A phenylalanine on one of the target's helices sat in the middle of the site, with binder side chains gathered around its ring. The target was a bacterial protein containing a polymerase nucleotidyl transferase domain, and the binder was a nanobody. Nothing was tested at the bench: all structures and binding effects here are a model's predictions.

The target sequence: MDIPDTKRKALEIFISKLKAEVGDKLLGIYLFGSTAKGEVTPQSDIDVLVVYSDMAEEELLKVISDIGFQIACDLGELIEPVVMSKEEYESSLGSSPFLWEVLRFGVPLFTKRK

The starting nanobody: QVQLQESGGGLVQPGGSLRLSCAASGSVSSIAFMGWYRQDPGKGRELVALINSDGITRYAGSVKGRFTISRDNAKNTVYLEMSSLKPEDTAVYYCNAYAWGGSKIAGSFWGQGTQVTVSS

Backbone model:
Amino acid sequence: MDIPDTKRKALEIFISKLKAEVGDKLLGIYLFGSTAKGEVTPQSDIDVLVVYSDMAEEELLKVISDIGFQIACDLGELIEPVVMSKEEYESSLGSSPFLWEVLRFGVPLFTKRK
Amino acid sequence: QVQLQESGGGLVQPGGSLRLSCAASGSVSSIAFMGWYRQDPGKGRELVALINSDGITRYAGSVKGRFTISRDNAKNTVYLEMSSLKPEDTAVYYCNAYAWGGSKIAGSFWGQGTQVTVSS
Repeated sequence: MDIPDTKRKALEIFISKLKAEVGDKLLGIYLFGSTAKGEVTPQSDIDVLVVYSDMAEEELLKVISDIGFQIACDLGELIEPVVMSKEEYESSLGSSPFLWEVLRFGVPLFTKRK
Repeated sequence: QVQLQESGGGLVQPGGSLRLSCAASGSVSSIAFMGWYRQDPGKGRELVALINSDGITRYAGSVKGRFTISRDNAKNTVYLEMSSLKPEDTAVYYCNAYAWGGSKIAGSFWGQGTQVTVSS
């Protein structure tokens, strides 16, 4: 993945911490936007799609916000998540231009097996 | 859905002080943390200071001991008190808010920037 070192480290921390905090309820993490296309500038944020199940959205957003604060503190990088429940993901597969863009041009960073 | 307005920049002599303000409006209840970044021409944005909803702060090493970030929750405003200013502090200072976009999207919102110039 051809991205700046601090952004790569930020993604690694985000993935690791999110997997640890969300566990089996985490279904996928996808990089998209300018960072996924290699069009990154120093001002670029890091866009990720997080797909999840079986938890309250507010709980997930709190977990993501706490991880985001730690990454900003440690590296100065800002993660910009979009969250999508399993139901939203499945119902959108055939109809969402956003999801088509992410799945076609994005980079899968984590996908739950089985 | 969060709008940020910076103020307080300007020209100051080395050793001087400035106070930057950043007022947030819109979906302010969704803000998880706020902070200040700065950018020299032709360079990337650099973290200066962060503060979260619990009052926990973080400073860049180059400003620690000289700058203080604080917040006024009633006004949804953060402040950066800058003292012992040096020429290398010259930059455009940007306010940042990391927030949910009112529903399920978390993200960053940025102000327009305020110029700080430290020169004799």

Numbering runs sequentially along each chain, with no antibody scheme. That phenylalanine was the target's Phe69, met by the nanobody's Phe33 in CDR1 and Leu50, Asn52 and Ile56 in CDR2. CDR3 lay along the target strand from Ile79 to Val83, while framework residues reached Leu78 and Gln43. Each round mutated the incumbent, the best design so far, and was judged against it.

Round one, N52Y in CDR2, gave a much poorer predicted binder. Asn52 had rested against the target's Phe69, and with tyrosine there the nanobody could no longer be placed with confidence. Aromatic rings often pair well, but this one may have been too bulky for an already crowded spot.

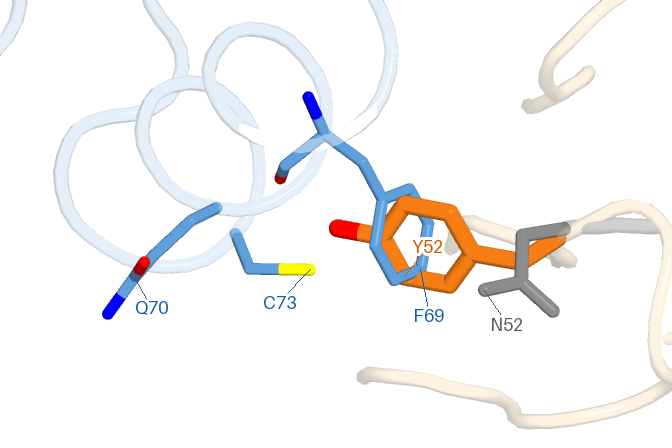
N52Y laid onto the earlier pose near Phe69, Gln70 and Cys73, with the old side chain gray, the new one orange and target residues blue. In every panel, a dashed line is a polar contact in that particular model; the discussion ignores those that don't recur across predictions.

Round two combined L50V in CDR2 with S108R in CDR3 and was predicted to destabilize the complex. Leu50 had touched the target's Phe69, Ala72 and Cys73, and the backbone of Ser108 had hydrogen-bonded to its Glu80. The variant had no reliable pose, and this round alone could not separate the two mutations.

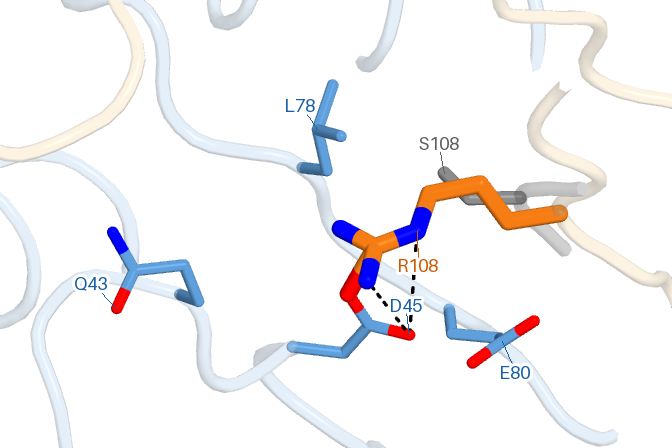
S108R near the target's Gln43, Asp45, Leu78 and Glu80.

Next came F33T in CDR1, predicted to be severely damaging. The Phe33 ring had covered the target's Gly68, Phe69, Ala72 and Leu78, and without it no dependable binding mode emerged. Glycine and alanine leave a shallow hollow on a helix, which a short, polar threonine probably could not fill.

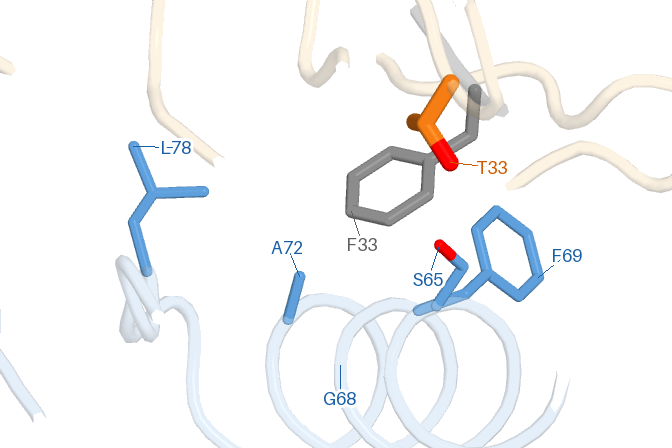
F33T with the target's Gly68, Phe69, Ala72 and Leu78.

With F33L, in round four, the modelled interface deteriorated sharply, and the pose was again uncertain. Leucine preserved the hydrophobic character, so greasiness alone seemed insufficient. Both substitutions suggested that this patch needed the breadth of a flat ring.

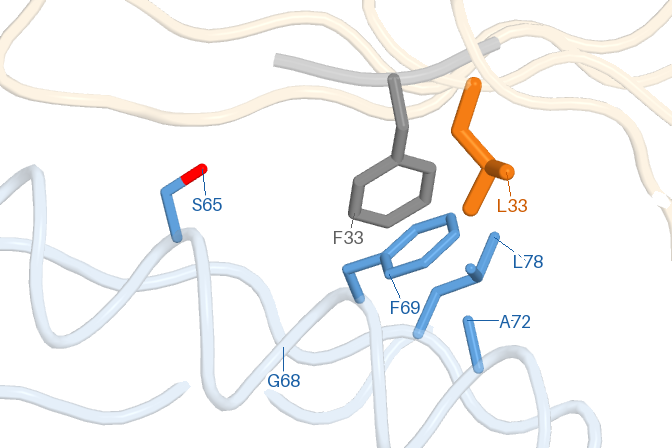
F33L beside the target's Gly68, Phe69, Ala72 and Leu78.

Round five paired I56D in CDR2 with K104L in CDR3, and the pair was predicted to be tolerated, with no gain. Asp56 still touched the target's Phe69. Lys104 had lain against the target's Glu57 and formed a salt bridge with Glu88, whereas leucine settled on Met84. The binder's Ala106 lost its backbone hydrogen bond to Pro81, while Trp100 picked up Ile64 and Pro81. New packing may have offset the polar losses. The starting design remained the incumbent.

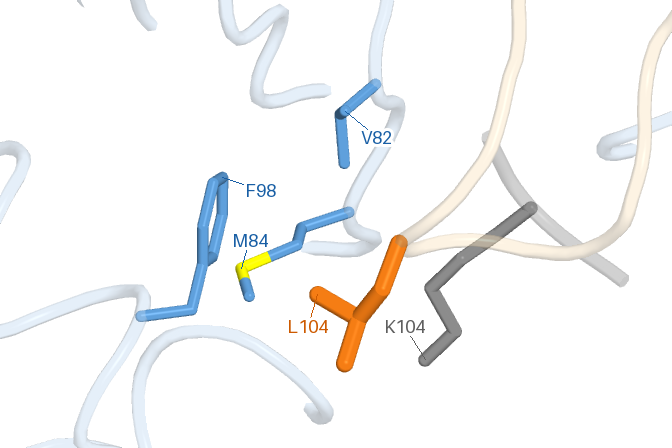
K104L near the target's Val82, Met84 and Phe98, with the old binder laid onto the new pose.

Round six, A106L in CDR3, was expected to help. Alanine had touched only the target's Pro81, to which it also made a backbone hydrogen bond. Leucine lacked that bond in this model but reached Leu61, Ile64 and Ser65 as well as Pro81. It plausibly filled a largely hydrophobic space between helix and strand that a methyl group had left open. This variant became the incumbent.

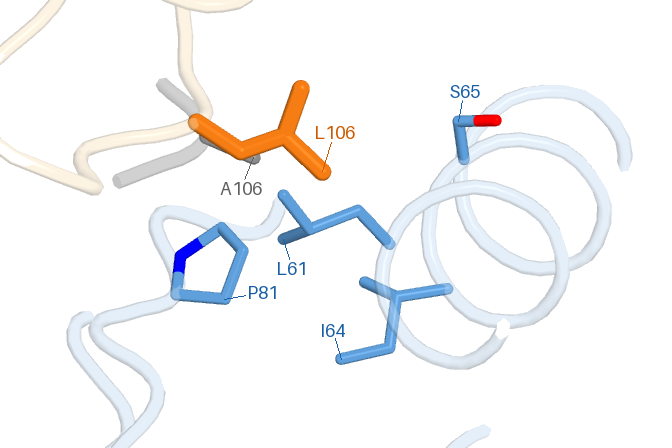
A106L among the target's Leu61, Ile64, Ser65 and Pro81.

One position along, G107N left predicted binding about where it was. Asparagine, like glycine, only grazed the target's Glu80. Contacts shifted elsewhere: the binder's Asp54 gained a salt bridge to Lys62, for instance, while its Arg45 lost one to the target's Asp45. A neutral amide apparently offered little here, and it was not kept.

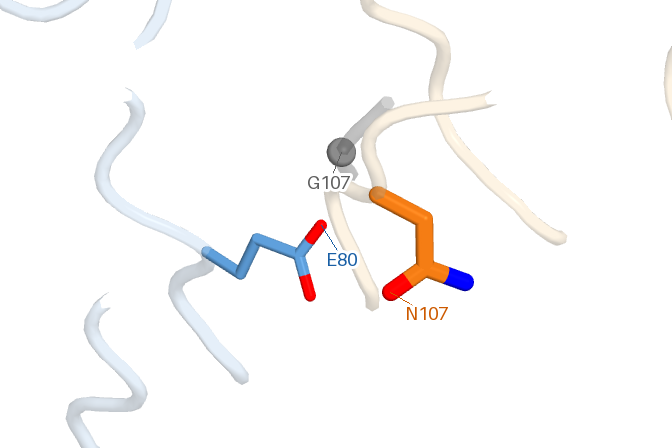
G107N next to the target's Glu80.

Round eight tried L50V alone, and it was predicted to be tolerated without improving on the incumbent. The shorter valine held on to the target's Phe69 but gave up Ala72 and Cys73, so those contacts seemed dispensable. That cast suspicion on S108R for round two, although the background now included Leu106 and the arginine was never tried by itself. Leu50 stayed.

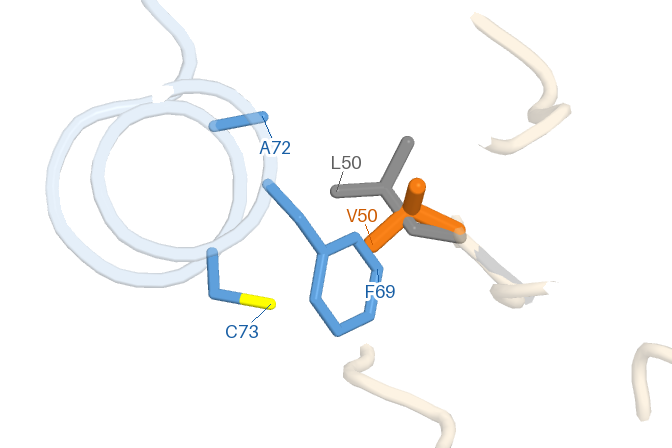
L50V facing the target's Phe69, Ala72 and Cys73.

In round nine, A99S/L106S in CDR3 made a far poorer predicted binder. Position 99 had no lasting contact with the target before or after. Ser106 still touched the target's Pro81 but no longer reached Leu61, Ile64 or Ser65. In the framework, Tyr37 lost a hydrogen bond to the backbone of the target's Gly76, and Arg45 lost its salt bridge.

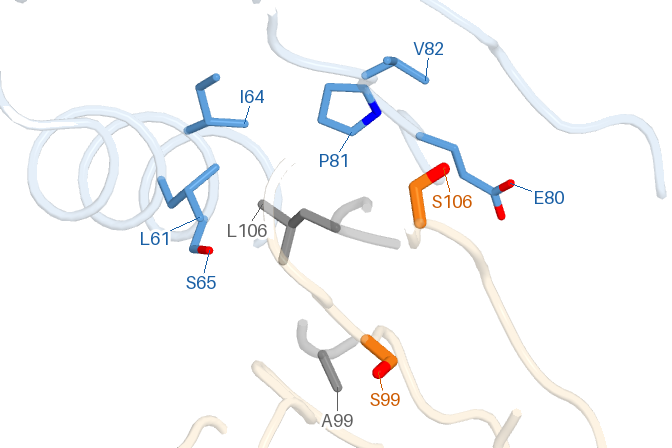
A99S/L106S with the target's Leu61, Ile64, Ser65 and Pro81.

L106S on its own, in round ten, was expected to hurt, though less than the pair. Serine made the backbone hydrogen bond to the target's Pro81, as alanine had, but lost leucine's packing. All three residues thus fitted the idea that hydrophobic bulk paid off here. The pair's extra penalty pointed to A99S, perhaps through loop shape, since it had no direct contacts to explain it. Neither serine was retained.

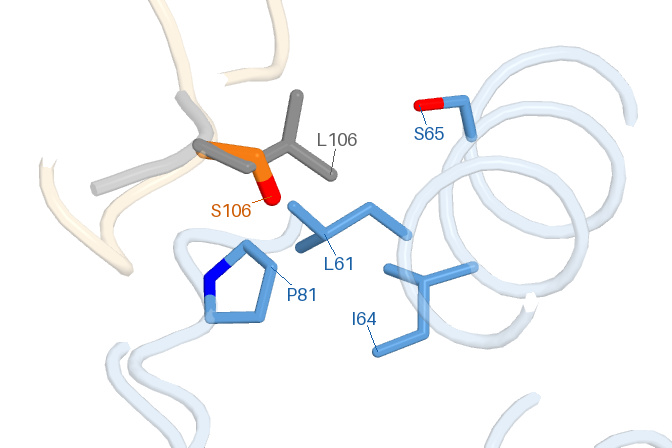
L106S near the target's Leu61, Ile64, Ser65 and Pro81.

Round eleven brought R58H in CDR2, which was predicted to stabilize the complex. Both arginine and histidine lay against the target's Cys73 and hydrogen-bonded to its backbone, so the contacts did not explain the gain. A compact side chain may lose less freedom on making the same bond, but that is conjecture. His58 joined Leu106 in the incumbent.

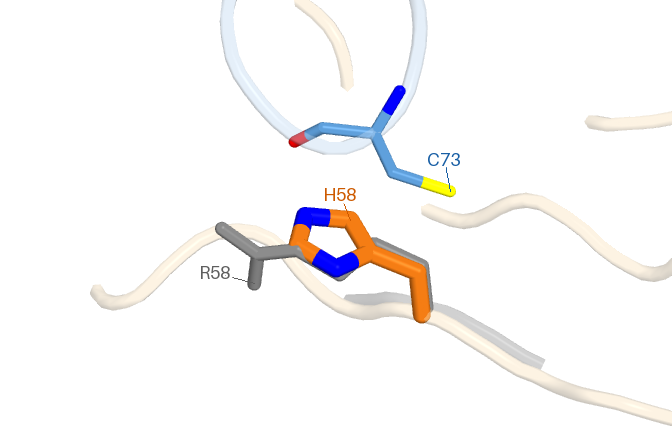
R58H beside the target's Cys73.

With Y98M in CDR3, the modelled interface improved. Tyrosine had leaned on the target's Ser65 and Ile79 and hydrogen-bonded to the Ile79 backbone; methionine lay against Leu78 instead. The binder's Trp100 gained Ile64, and its Asp54 formed a salt bridge with Lys62 while sitting near the like-charged Asp66. Framework contacts with the target's Gly76 and Gln43 fell away. A flexible, nonpolar side chain may have let the nanobody settle more comfortably, even at the cost of hydrogen bonds. Met98 was carried forward.

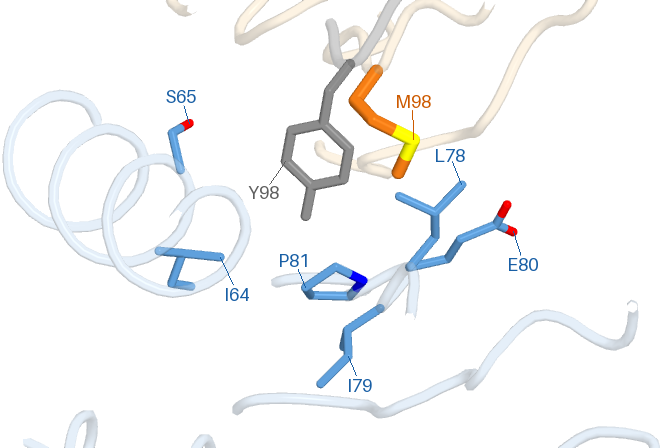
Y98M with the target's Ser65, Leu78, Ile79 and Pro81.

Round thirteen, D54G in CDR2, was predicted to be roughly neutral. Glycine made no persistent contact, removing both the attraction to the target's Lys62 and the repulsion from its Asp66. The two may have been cancelling all along. The incumbent kept Asp54.

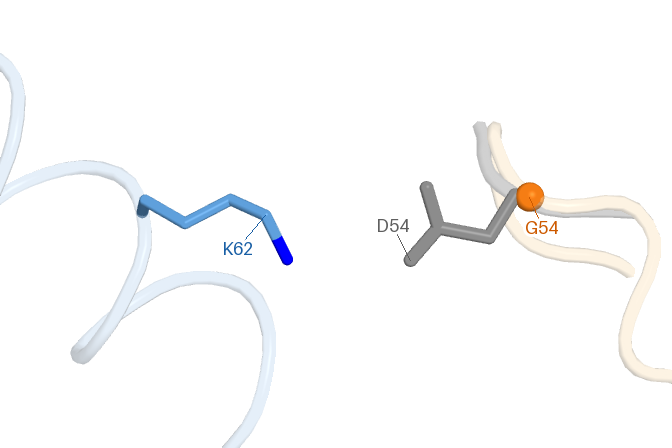
D54G near the target's Lys62.

K104R in CDR3 was then expected neither to help nor to hurt. By now Lys104 formed salt bridges with the target's Glu57 and Glu88 and a backbone hydrogen bond with Val83. Arginine preserved these and lost only the packing against Val83. Either positive side chain seemed to suit this acidic corner, and lysine remained.

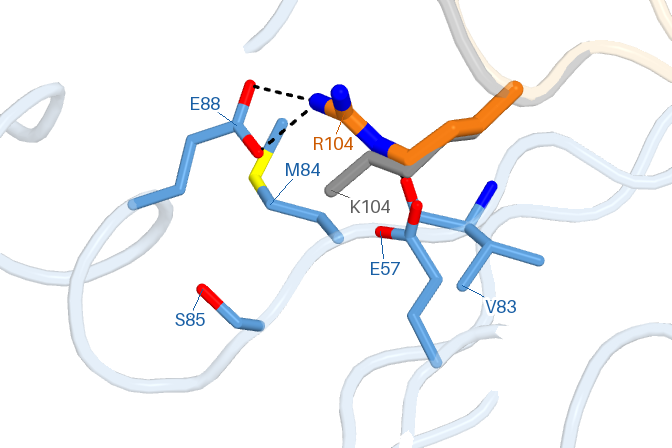
K104R among the target's Glu57, Val83 and Glu88.

In round fifteen, H58W in CDR2 gave an about equally good predicted binder. Tryptophan, which also offers a ring NH, reproduced histidine's packing and hydrogen bond at the target's Cys73, while the binder's Ser108 lost a hydrogen bond to Glu80. The larger ring found no new partner, and His58 stayed.

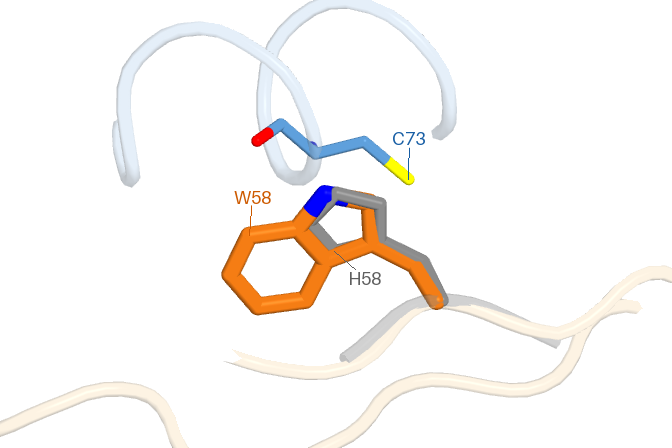
H58W against the target's Cys73.

Round sixteen, I105T/G107R in CDR3, was predicted to be advantageous. Threonine, branched like isoleucine, maintained the contact with the target's Val82. Arg107 formed a salt bridge with Glu80, which glycine and asparagine had scarcely reached. That charge pair was a plausible source of the gain, but neither mutation was tried alone, so the credit belonged to the two together. Both were kept.

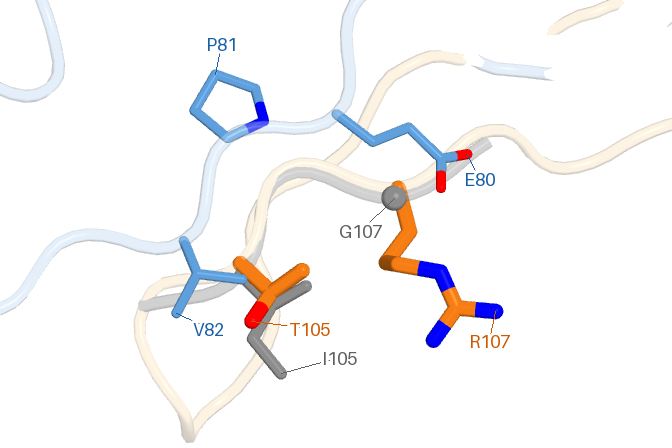
I105T/G107R along the target's Glu80, Pro81 and Val82.

That variant was the best design overall. It carried R58H/Y98M/I105T/A106L/G107R and was a far better predicted binder than the start, with a confidently modelled interface.

The final nanobody: QVQLQESGGGLVQPGGSLRLSCAASGSVSSIAFMGWYRQDPGKGRELVALINSDGITHYAGSVKGRFTISRDNAKNTVYLEMSSLKPEDTAVYYCNAMAWGGSKTLRSFWGQGTQVTVSS

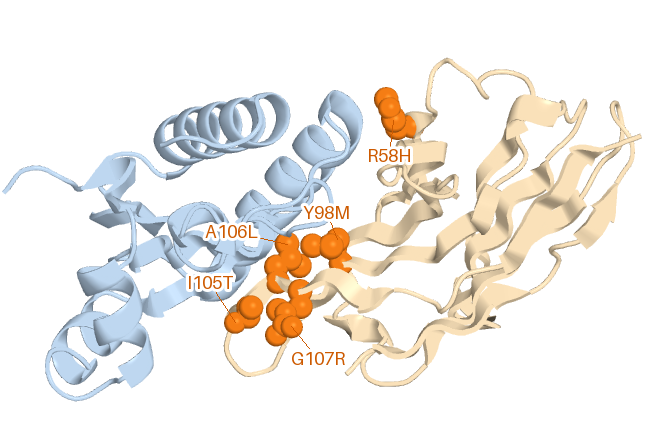
The whole final complex, with the target pale blue, the binder pale orange and the side chains that differ from the start as orange spheres.

So what does this target want? Around its Phe69 and Leu78, the predictions favor a broad aromatic ring at binder position 33, a small residue such as asparagine at 52, and methionine over tyrosine at 98. At 58 they favor histidine or tryptophan, bonding to the Cys73 backbone.

Along the target's strand, they favor leucine at 106 over alanine or serine. One caution applies: in the final model Leu106 touched only Pro81, with the backbone hydrogen bond restored, while the binder's Trp100 covered Leu61 and Ile64, so the exact packing is uncertain. They also favor Thr105 together with Arg107, facing Val82 and Glu80. Lysine or arginine fits at 104 near the target's Glu57 and Glu88, though that charge did not appear essential, and positions 50, 54 and 56 showed some latitude.

The predictions argue against shrinking Phe33, crowding position 52 with tyrosine or putting serine at 106, and less certainly against Ser99 and Arg108. On this surface, the modelled fit of the nonpolar side chains generally seemed to matter more than any single hydrogen bond.